# Shaping a minibinder for a PemK/MazF toxin

The target is a type II toxin-antitoxin system PemK/MazF family toxin from Methanomicrobia.

Target sequence: MWENLVKGDIVKIPLCHSDLVEAKARPALVLYHDLENRQLTVAYITSKTENLGPTDILITFDSPTCNTAGLPKTSVLKVHWLAVVKRIHVIDKYGEADDVLRVQANKIPHECLAI

Starting binder: SSEQVMRQLLNNTIAYMRRRAAEQGLEKELAKYIADSRQRLQDLIDAGDVDGFFDANEDIASTFNKMVRELKAAQ

Co-folded model of the target and the binder:
């Protein structure tokens, strides 16, 4: 299940492995799908919009980007908020990143990972 | 596990803040905030407070971005 998830998909994924997922699940952008290990690299999305930094992308409610992503309110993609998670824990798919969001997000990971 | 995910996010948040502080020349000014933030997040992991962890992580990053903006404006 979820074998067809790809970079750009917006998913609902729990913050932990517990069965108590309703209060703890958040939307996240799939950045990489490791098919062999059944793992996803994701960047989490939040509804808190204050004091954005250089790795944050605002997704305004009712914008084409927000609607394509399937997000119910103004949200912020926090590109530095990265985690590797097990694919089996994905609860649902909200939608996908549109071309605007993909361009923005692809620029930020390169700058964020400059070590 | 939830602990493993929270540890990844803690490490990524601290690394983000350290890189930004270094890039902006503010390592000394932000060192205490970064250290306190690491401890705050670790305490929430130790308590198993997943919702509190994510709330704190958001607050820490937001406050950090504000501090960087304000410190740069003061220069």
């Amino acid at each position: 299940m979820w074998e067809n998830l790809v970079k750009g998909d917006i998913v609902k994924i729990p913050l932990c492995h517990s069965d108590l997922v309703e209060a703890k699940a958040r939307p996240a952008l799939v950045l990489y799908h490791d098919l062999e290990n059944r793992q996803l690299t994701v960047a989490y999305i939040t509804s808190k919009t204050e004091n954005l930094g250089p790795t944050d992308i605002l997704i305004t409610f009712d914008s084409p980007t927000c609607n394509t992503a399937g997000l119910p309110k103004t949200s912020v993609l926090k590109v530095h908020w990265l985690a590797v998670v097990k694919r089996i824990h994905v609860i649902d798919k909200y939608g996908e990143a549109d071309d605007v969001l993909r361009v923005q997000a692809n620029k930020i990971p390169h700058e964020c990972l400059a070590i | 596990s939830s602990e493993q995910v929270m540890r990844q996010l803690l490490n990524n948040t601290i690394a983000y803040m350290r890189r930004r502080a270094a890039e902006q020349g503010l390592e000394k000014e932000l060192a205490k905030y970064i250290a306190d933030s690491r401890q705050r997040l670790q305490d929430l992991i130790d308590a198993g407070d997943v919702d509190g962890f994510f709330d704190a992580n958001e607050d820490i990053a937001s406050t950090f971005n504000k501090m960087v903006r304000e410190l740069k404006a003061a220069q």

Every structure and outcome here is a computed prediction, not a measurement.

## The edges of the interface

What happens when the binder's Gln8 goes to Glu, Thr63 to Glu and Arg69 to Lys? Gln8 rests against the target's Val84 and hydrogen-bonds to its backbone, Arg69 bonds to the target's Asn51, and Thr63 has no lasting partner. The predicted effect is negative, so the starting design remains the template for the next round. Glu8 keeps the backbone bond but not the packing, Lys69 lets go of Asn51, and Glu63 stays unengaged. Either loss could be responsible.

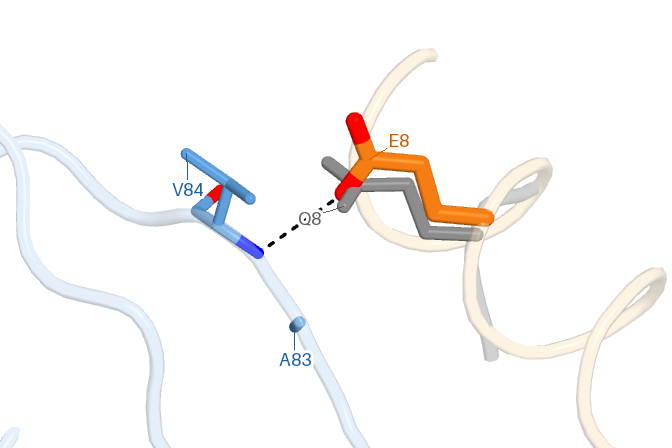
Gln8 to Glu near the target's Ala83 and Val84, with the old side chain gray, the new one orange and target residues blue. In every panel, a dashed line is a polar contact in that particular model; the discussion ignores those that don't recur across predictions.

How about Ser2 to Glu, Glu58 to Gln and Asn65 to Glu? On the target, Ser2 touches Cys16, Glu58 bonds to Thr46 beside Lys48 and Trp81, and Asn65 lies along Asn51 to Gly53, bonding to the Asn51 backbone. The modelled interface improves, and this becomes the template. Glu2 extends to the target's His17 and Ser18, and Gln58 adds packing against Thr46. Those gains may outweigh the loss of position 65's backbone bond and of a salt bridge between binder Asp55 and target Arg26, though no single mutation can be credited.

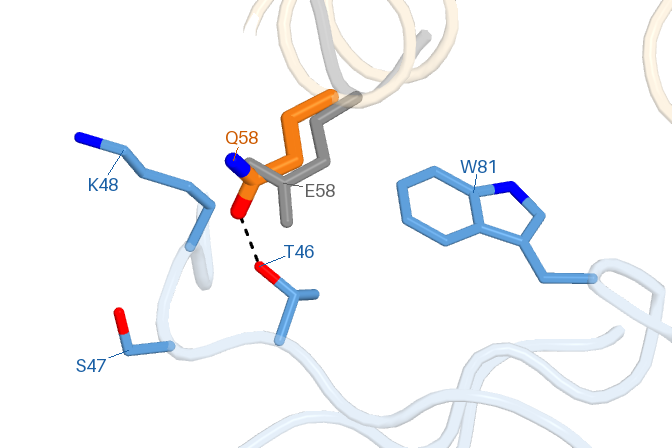
Glu58 to Gln among the target's Thr46, Lys48 and Trp81.

What do Arg20 to Leu and Lys66 to Arg do? Arg20 leans on the target's Pro54, while Lys66 only grazes its Asn51. The predicted effect is strongly negative, and the binder can no longer be placed reliably. Losing arginine's long reach to Pro54 is one possible cause.

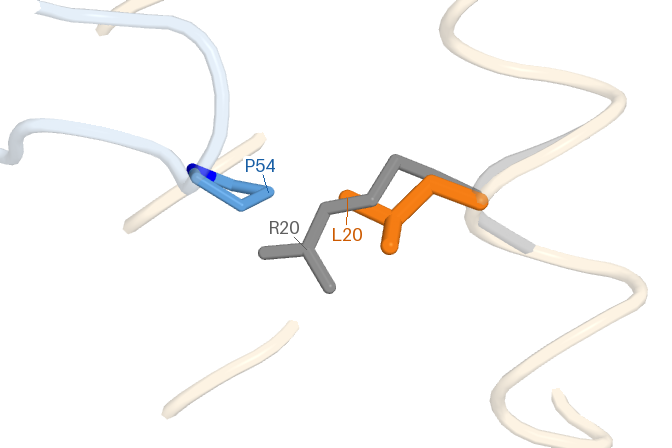
Arg20 to Leu, overlaid on the template's pose beside the target's Pro54.

Where do Glu2 to Val, Tyr16 to Asn and Glu65 to Tyr lead? Glu2 covers the target's Cys16 to Ser18, Tyr16 its Thr55 and His80, and Glu65 its Asn51 and Gly53. The modelled interface deteriorates sharply, leaving no trustworthy arrangement to inspect. Removing one ring and adding another along the same target loop may spoil the fit.

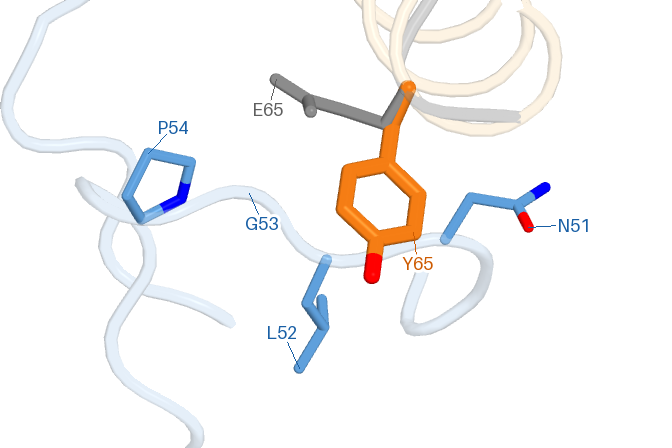
Glu65 to Tyr, overlaid on the template's pose along the target's Asn51 to Pro54.

What if Arg20 goes to Ala, Val50 to Met and Ser62 to Ala? Arg20 meets the target's Pro54, Val50 nestles among its Leu15, Cys16 and Ala23, and Ser62 hydrogen-bonds to its Glu50 backbone and Asn51. The result is a large negative predicted effect, with the binder's position uncertain. The alanines remove reach and a bonding hydroxyl, and methionine may crowd valine's niche.

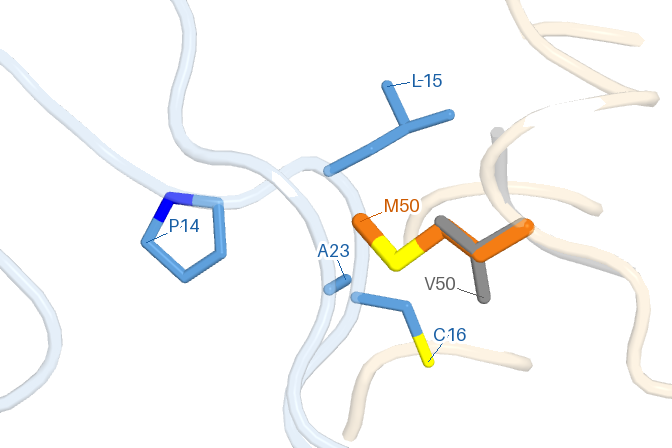
Val50 to Met, overlaid on the template's pose near the target's Leu15, Cys16 and Ala23.

## The patch around the target's Leu15 and Tyr44

How do Arg19 to Tyr and Phe54 to Leu fare? Arg19 skims the target's Glu111, Cys112 and Ala114, while Phe54 spreads over its Leu15, Arg26, Tyr44, Thr46 and Trp81. The modelled interface deteriorates greatly. Tyr19 settles against Glu111 and Cys112, but Leu54 retains only Leu15 and Arg26. Leucine is hydrophobic too, yet probably lacks the breadth to reach the target's aromatic side chains.

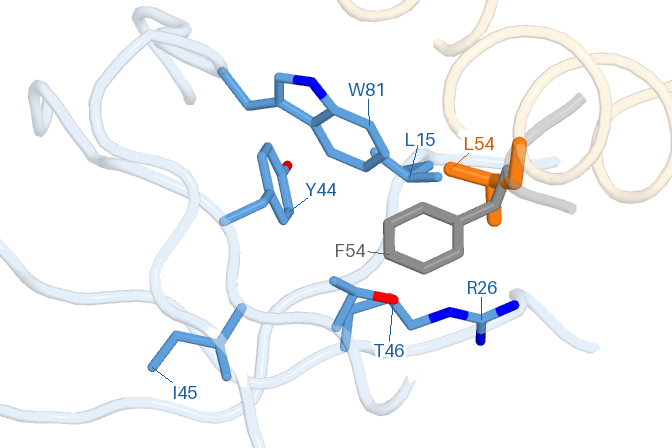
Phe54 to Leu facing the target's Leu15, Arg26, Tyr44 and Trp81.

What does Leu9 to Val do alone? Leu9, on the binder's first helix, sits against the target's Leu15, Tyr44 and Trp81. Its replacement has a strongly negative predicted effect, and no dependable complex emerges. Valine is shorter and branches close to the backbone, so it may both underfill this patch and suit the helix less well.

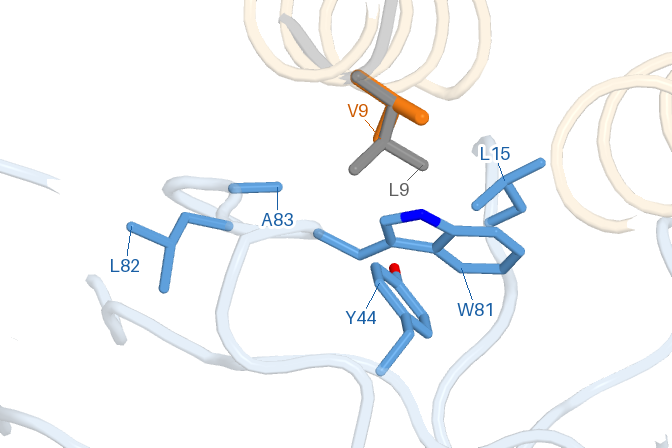
Leu9 to Val, overlaid on the template's pose by the target's Leu15, Tyr44 and Trp81.

And Glu3 to Asp, Leu9 to Asp and Arg19 to Ile? Leu9 occupies that same patch, while Glu3 brushes the target's Cys16 and Arg19 its Glu111 region. The modelled interface deteriorates severely, with no clear placement for the binder. Asp9 is the likeliest culprit, because burying a charge among hydrophobic groups is costly, but it is not tested alone.

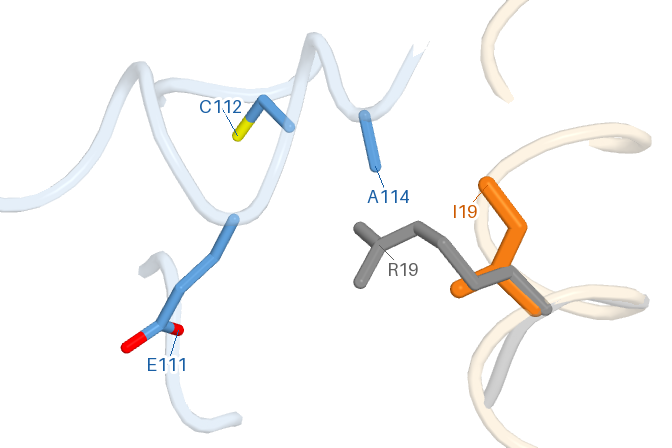
Arg19 to Ile, overlaid on the template's pose near the target's Glu111, Cys112 and Ala114.

What comes of Leu9 to Met with Lys66 to His? Leu9 contacts the target's Leu15, Tyr44 and Trp81, and Lys66 just reaches its Asn51. The predicted effect is negative. Both new residues keep those partners, although binder Ser62 loses its bond to the target's Glu50 backbone. Flexible methionine may fit less snugly, but the contacts offer no clear explanation.

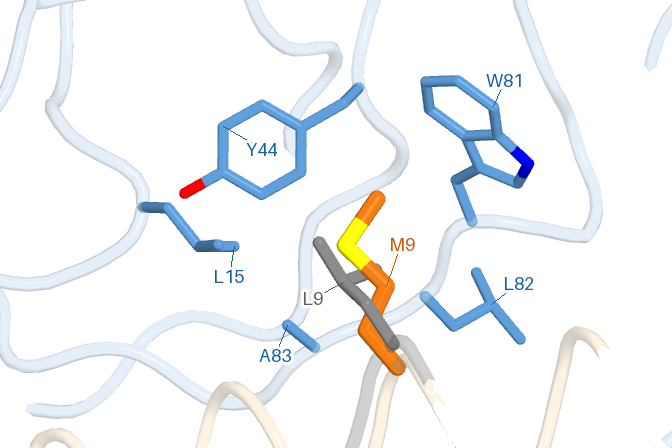
Leu9 to Met against the target's Leu15, Tyr44 and Trp81.

## Around the target's His80 and Trp81

What happens with Ala61 to Phe? This alanine, on the binder's third helix, makes only glancing contact with the target's Lys78 and Trp81. The modelled interface deteriorates sharply, and the binder has no settled position. A rigid ring is probably too bulky and nonpolar for this recess.

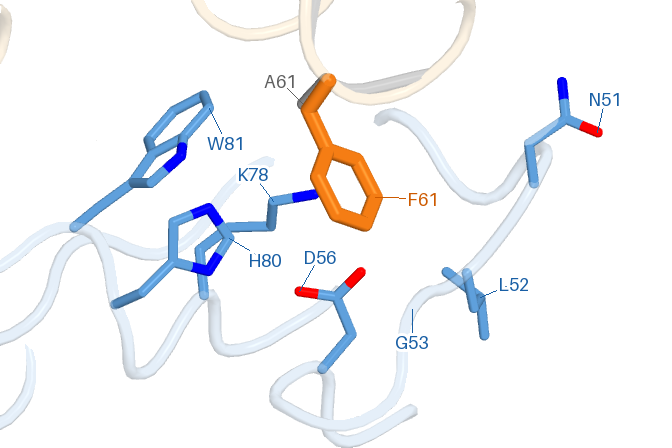
Ala61 to Phe, overlaid on the template's pose among the target's Asp56, Lys78, His80 and Trp81.

What happens with Ala61 to Asp? The starting point is the same light contact with the target's Lys78 and Trp81. This time the predicted effect is positive, and Asp61 joins the template. It forms a salt bridge with Lys78, hydrogen-bonds to the target's His80 and Trp81, and rests against the tryptophan. A short carboxylate seems to satisfy these polar groups well enough to offset the like charge of the target's nearby Asp56.

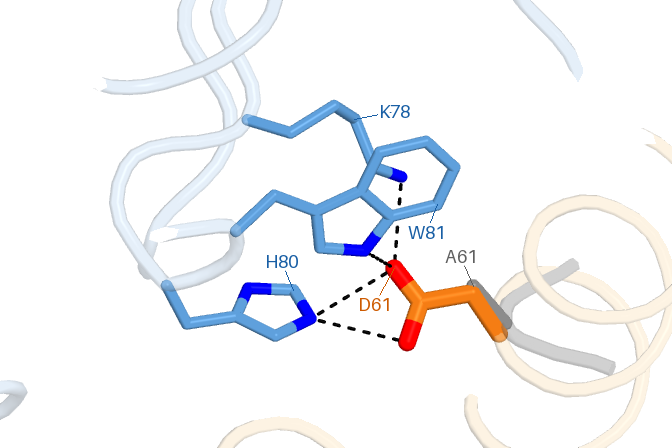
Ala61 to Asp beside the target's Lys78, His80 and Trp81.

How does the new template take Tyr16 to Thr and Asp51 to Tyr? Tyr16 lies on the target's Thr55 and His80, while Asp51 touches its Lys24 and pairs with its Arg26. The predicted effect is heavily negative, with no convincing docked structure. Giving up a ring and a salt bridge together is a plausible cause.

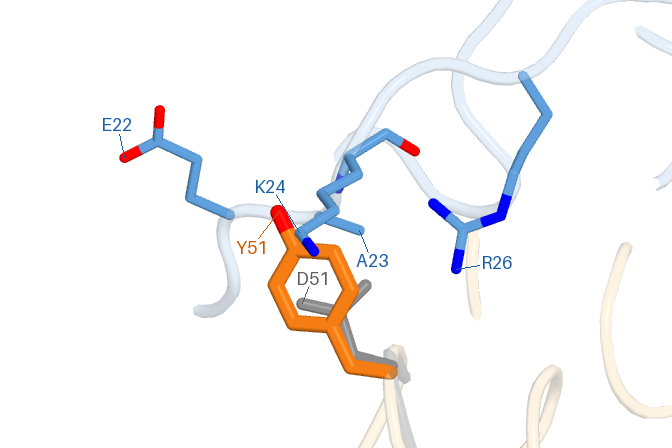
Asp51 to Tyr, overlaid on the template's pose near the target's Lys24 and Arg26.

Does Asn57 to His make a difference? Asn57 sits against the target's Trp81. The predicted effect is about neutral, and the template keeps asparagine. His57 also meets Trp81, which suggests some tolerance here. Other contacts lapse, including the salt bridge from binder Asp51 to target Arg26, and it is unclear why that costs so little.

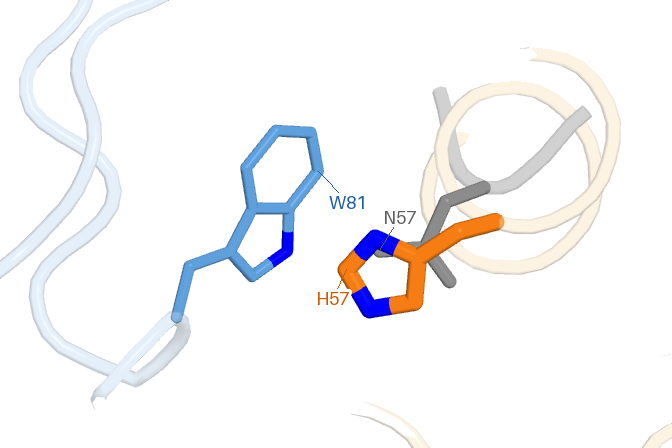
Asn57 to His next to the target's Trp81.

## The target's Asn51 loop and the binder's aromatic rings

What if Glu2 returns to Ser and Glu65 to Asn? In the current template, Glu2 touches the target's Cys16 and His17, and Glu65 its Asn51 and Gly53. The modelled interface improves, and both mutations are carried forward. Ser2 contacts only Cys16, while Asn65 regains its bond to the Asn51 backbone and meets the target's Leu52. Binder Met6, Phe53 and Lys66 gain packing, though Asp61 loses its bond to the target's Trp81. Unlike a carboxylate, an amide can donate a hydrogen bond, which may suit this loop. Of the second round's mutations, only Gln58 remains.

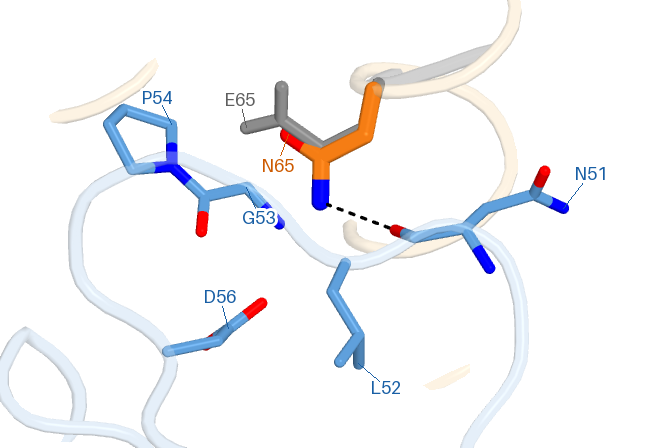
Glu65 to Asn along the target's Asn51, Leu52 and Gly53.

What follows from Tyr16 to Ile? The tyrosine spans the target's Thr55 and His80. Here the predicted effect is negative. Ile16 holds on to His80 alone, suggesting that a compact, branched side chain cannot bridge this surface.

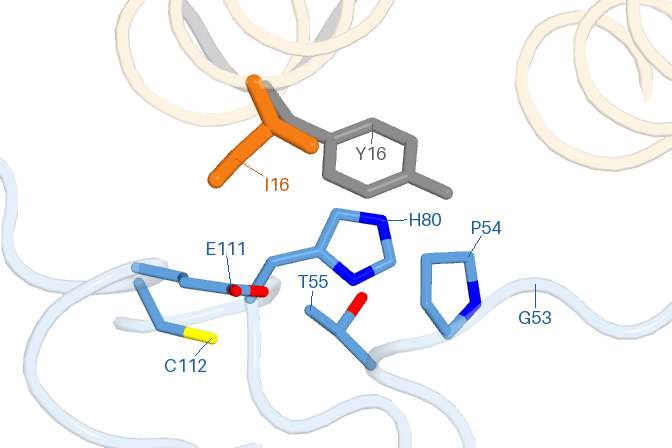
Tyr16 to Ile near the target's Pro54, Thr55 and His80.

How do Asn12 to Thr, Phe54 to Met and Ser62 to Tyr play out? Asn12 bonds to the target's Leu82 backbone, Phe54 covers its Leu15, Arg26, Tyr44 and Trp81, and Ser62 bonds to its Glu50 backbone and Asn51. Together they make the modelled interface deteriorate greatly. Thr12 shifts its bond to the target's His80 backbone, Met54 misses Tyr44, and Tyr62 keeps the Asn51 bond but merely leans on Glu50. Any of these changes could contribute.

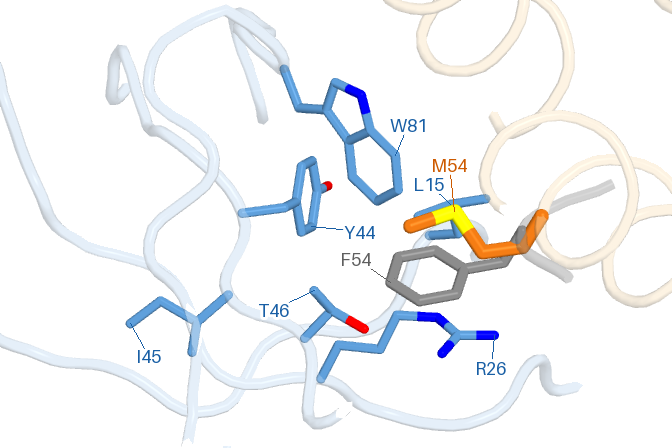
Phe54 to Met facing the target's Leu15, Arg26, Tyr44 and Trp81.

What about Phe54 to Tyr by itself? The phenylalanine again starts against the target's Leu15, Arg26, Tyr44 and Trp81. The modelled interface holds roughly steady, and Phe54 stays in the template. Tyr54 loses contact with Tyr44 but hydrogen-bonds to the target's Ile45 backbone, apparently an even trade with the ring preserved.

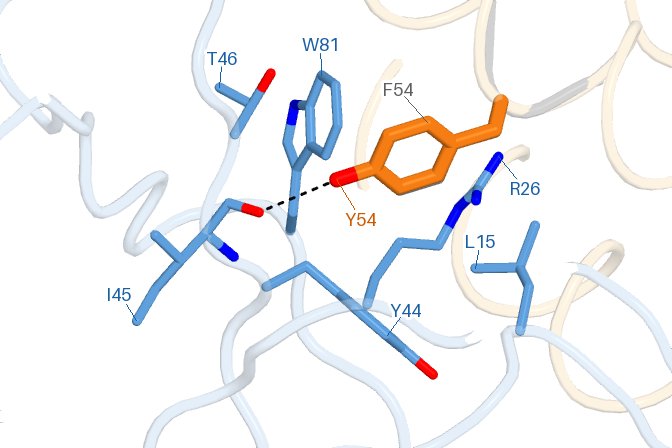
Phe54 to Tyr among the target's Leu15, Arg26, Tyr44, Ile45 and Trp81.

Where does Asn65 to Tyr lead? Asn65 lies against the target's Asn51 and Leu52 and bonds to the Asn51 backbone. The predicted effect is strongly negative. Tyr65 reaches farther along the target's loop, covering Leu52 to Pro54 and bonding to Thr55, while both it and binder Lys66 lose Asn51. The new contacts seem a poor substitute for that hold.

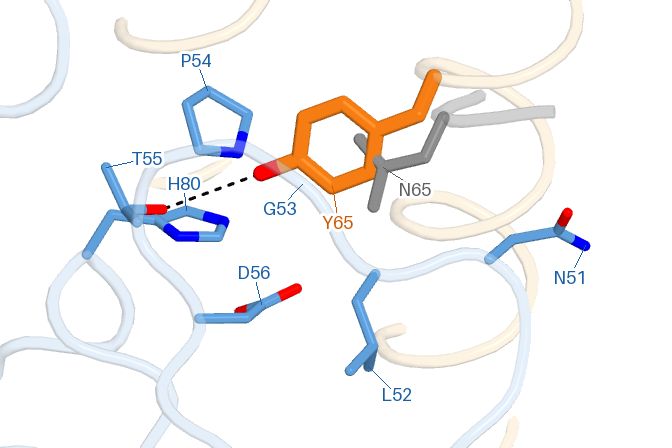
Asn65 to Tyr along the target's Asn51 to Thr55.

What do Met6 to Leu, Gln8 to Ile and Tyr16 to Phe bring? Met6 touches the target's Cys16, Gln8 bonds to its Val84 backbone, and Tyr16 rests on its Thr55 and His80. The modelled interface deteriorates by a wide margin. Leu6 adds the target's Leu15 and Phe16 keeps tyrosine's partners, but Ile8 disengages. The lost Val84 bond is the most visible explanation, although the missing tyrosine hydroxyl could also matter.

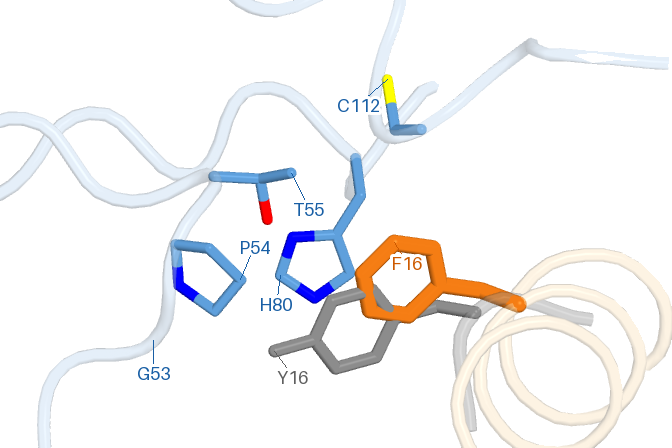
Tyr16 to Phe beside the target's Thr55 and His80.

## What this target wants from a binder

The best design differs from the start only by Glu58 to Gln and Ala61 to Asp, and its modelled interface is far better.

Final binder: SSEQVMRQLLNNTIAYMRRRAAEQGLEKELAKYIADSRQRLQDLIDAGDVDGFFDANQDIDSTFNKMVRELKAAQ

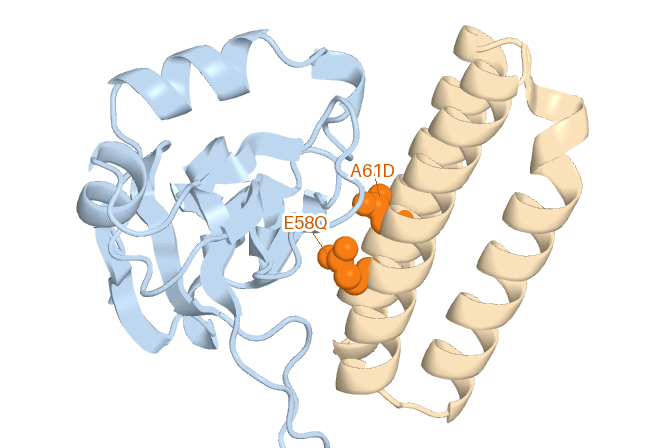
The final complex, with the target pale blue, the binder pale orange and its changed side chains, Gln58 and Asp61, as orange spheres.

The predictions favor a closely fitted hydrophobic center over the target's Leu15, Tyr44 and Trp81, supplied by leucine at binder position 9 and phenylalanine or tyrosine at 54. They also favor tyrosine at 16, spanning the target's Thr55 and His80.

Around that center, they favor well-placed polar groups. Asp61, facing the target's Lys78 and His80, is the only gain traced to a single mutation. Gln58 by the target's Thr46 and Asn65 at its Asn51 backbone each arrive with other changes. Binder Gln8, Asn12 and Ser62 also bond to the target's backbone, and Asp51 pairs with its Arg26. These look worth keeping, as does binder Arg20, although the evidence comes from combined mutations.

The predictions discourage a shorter or charged residue at binder position 9, loss of the ring at 16 or 54, and bulky aromatics at 61 or 65.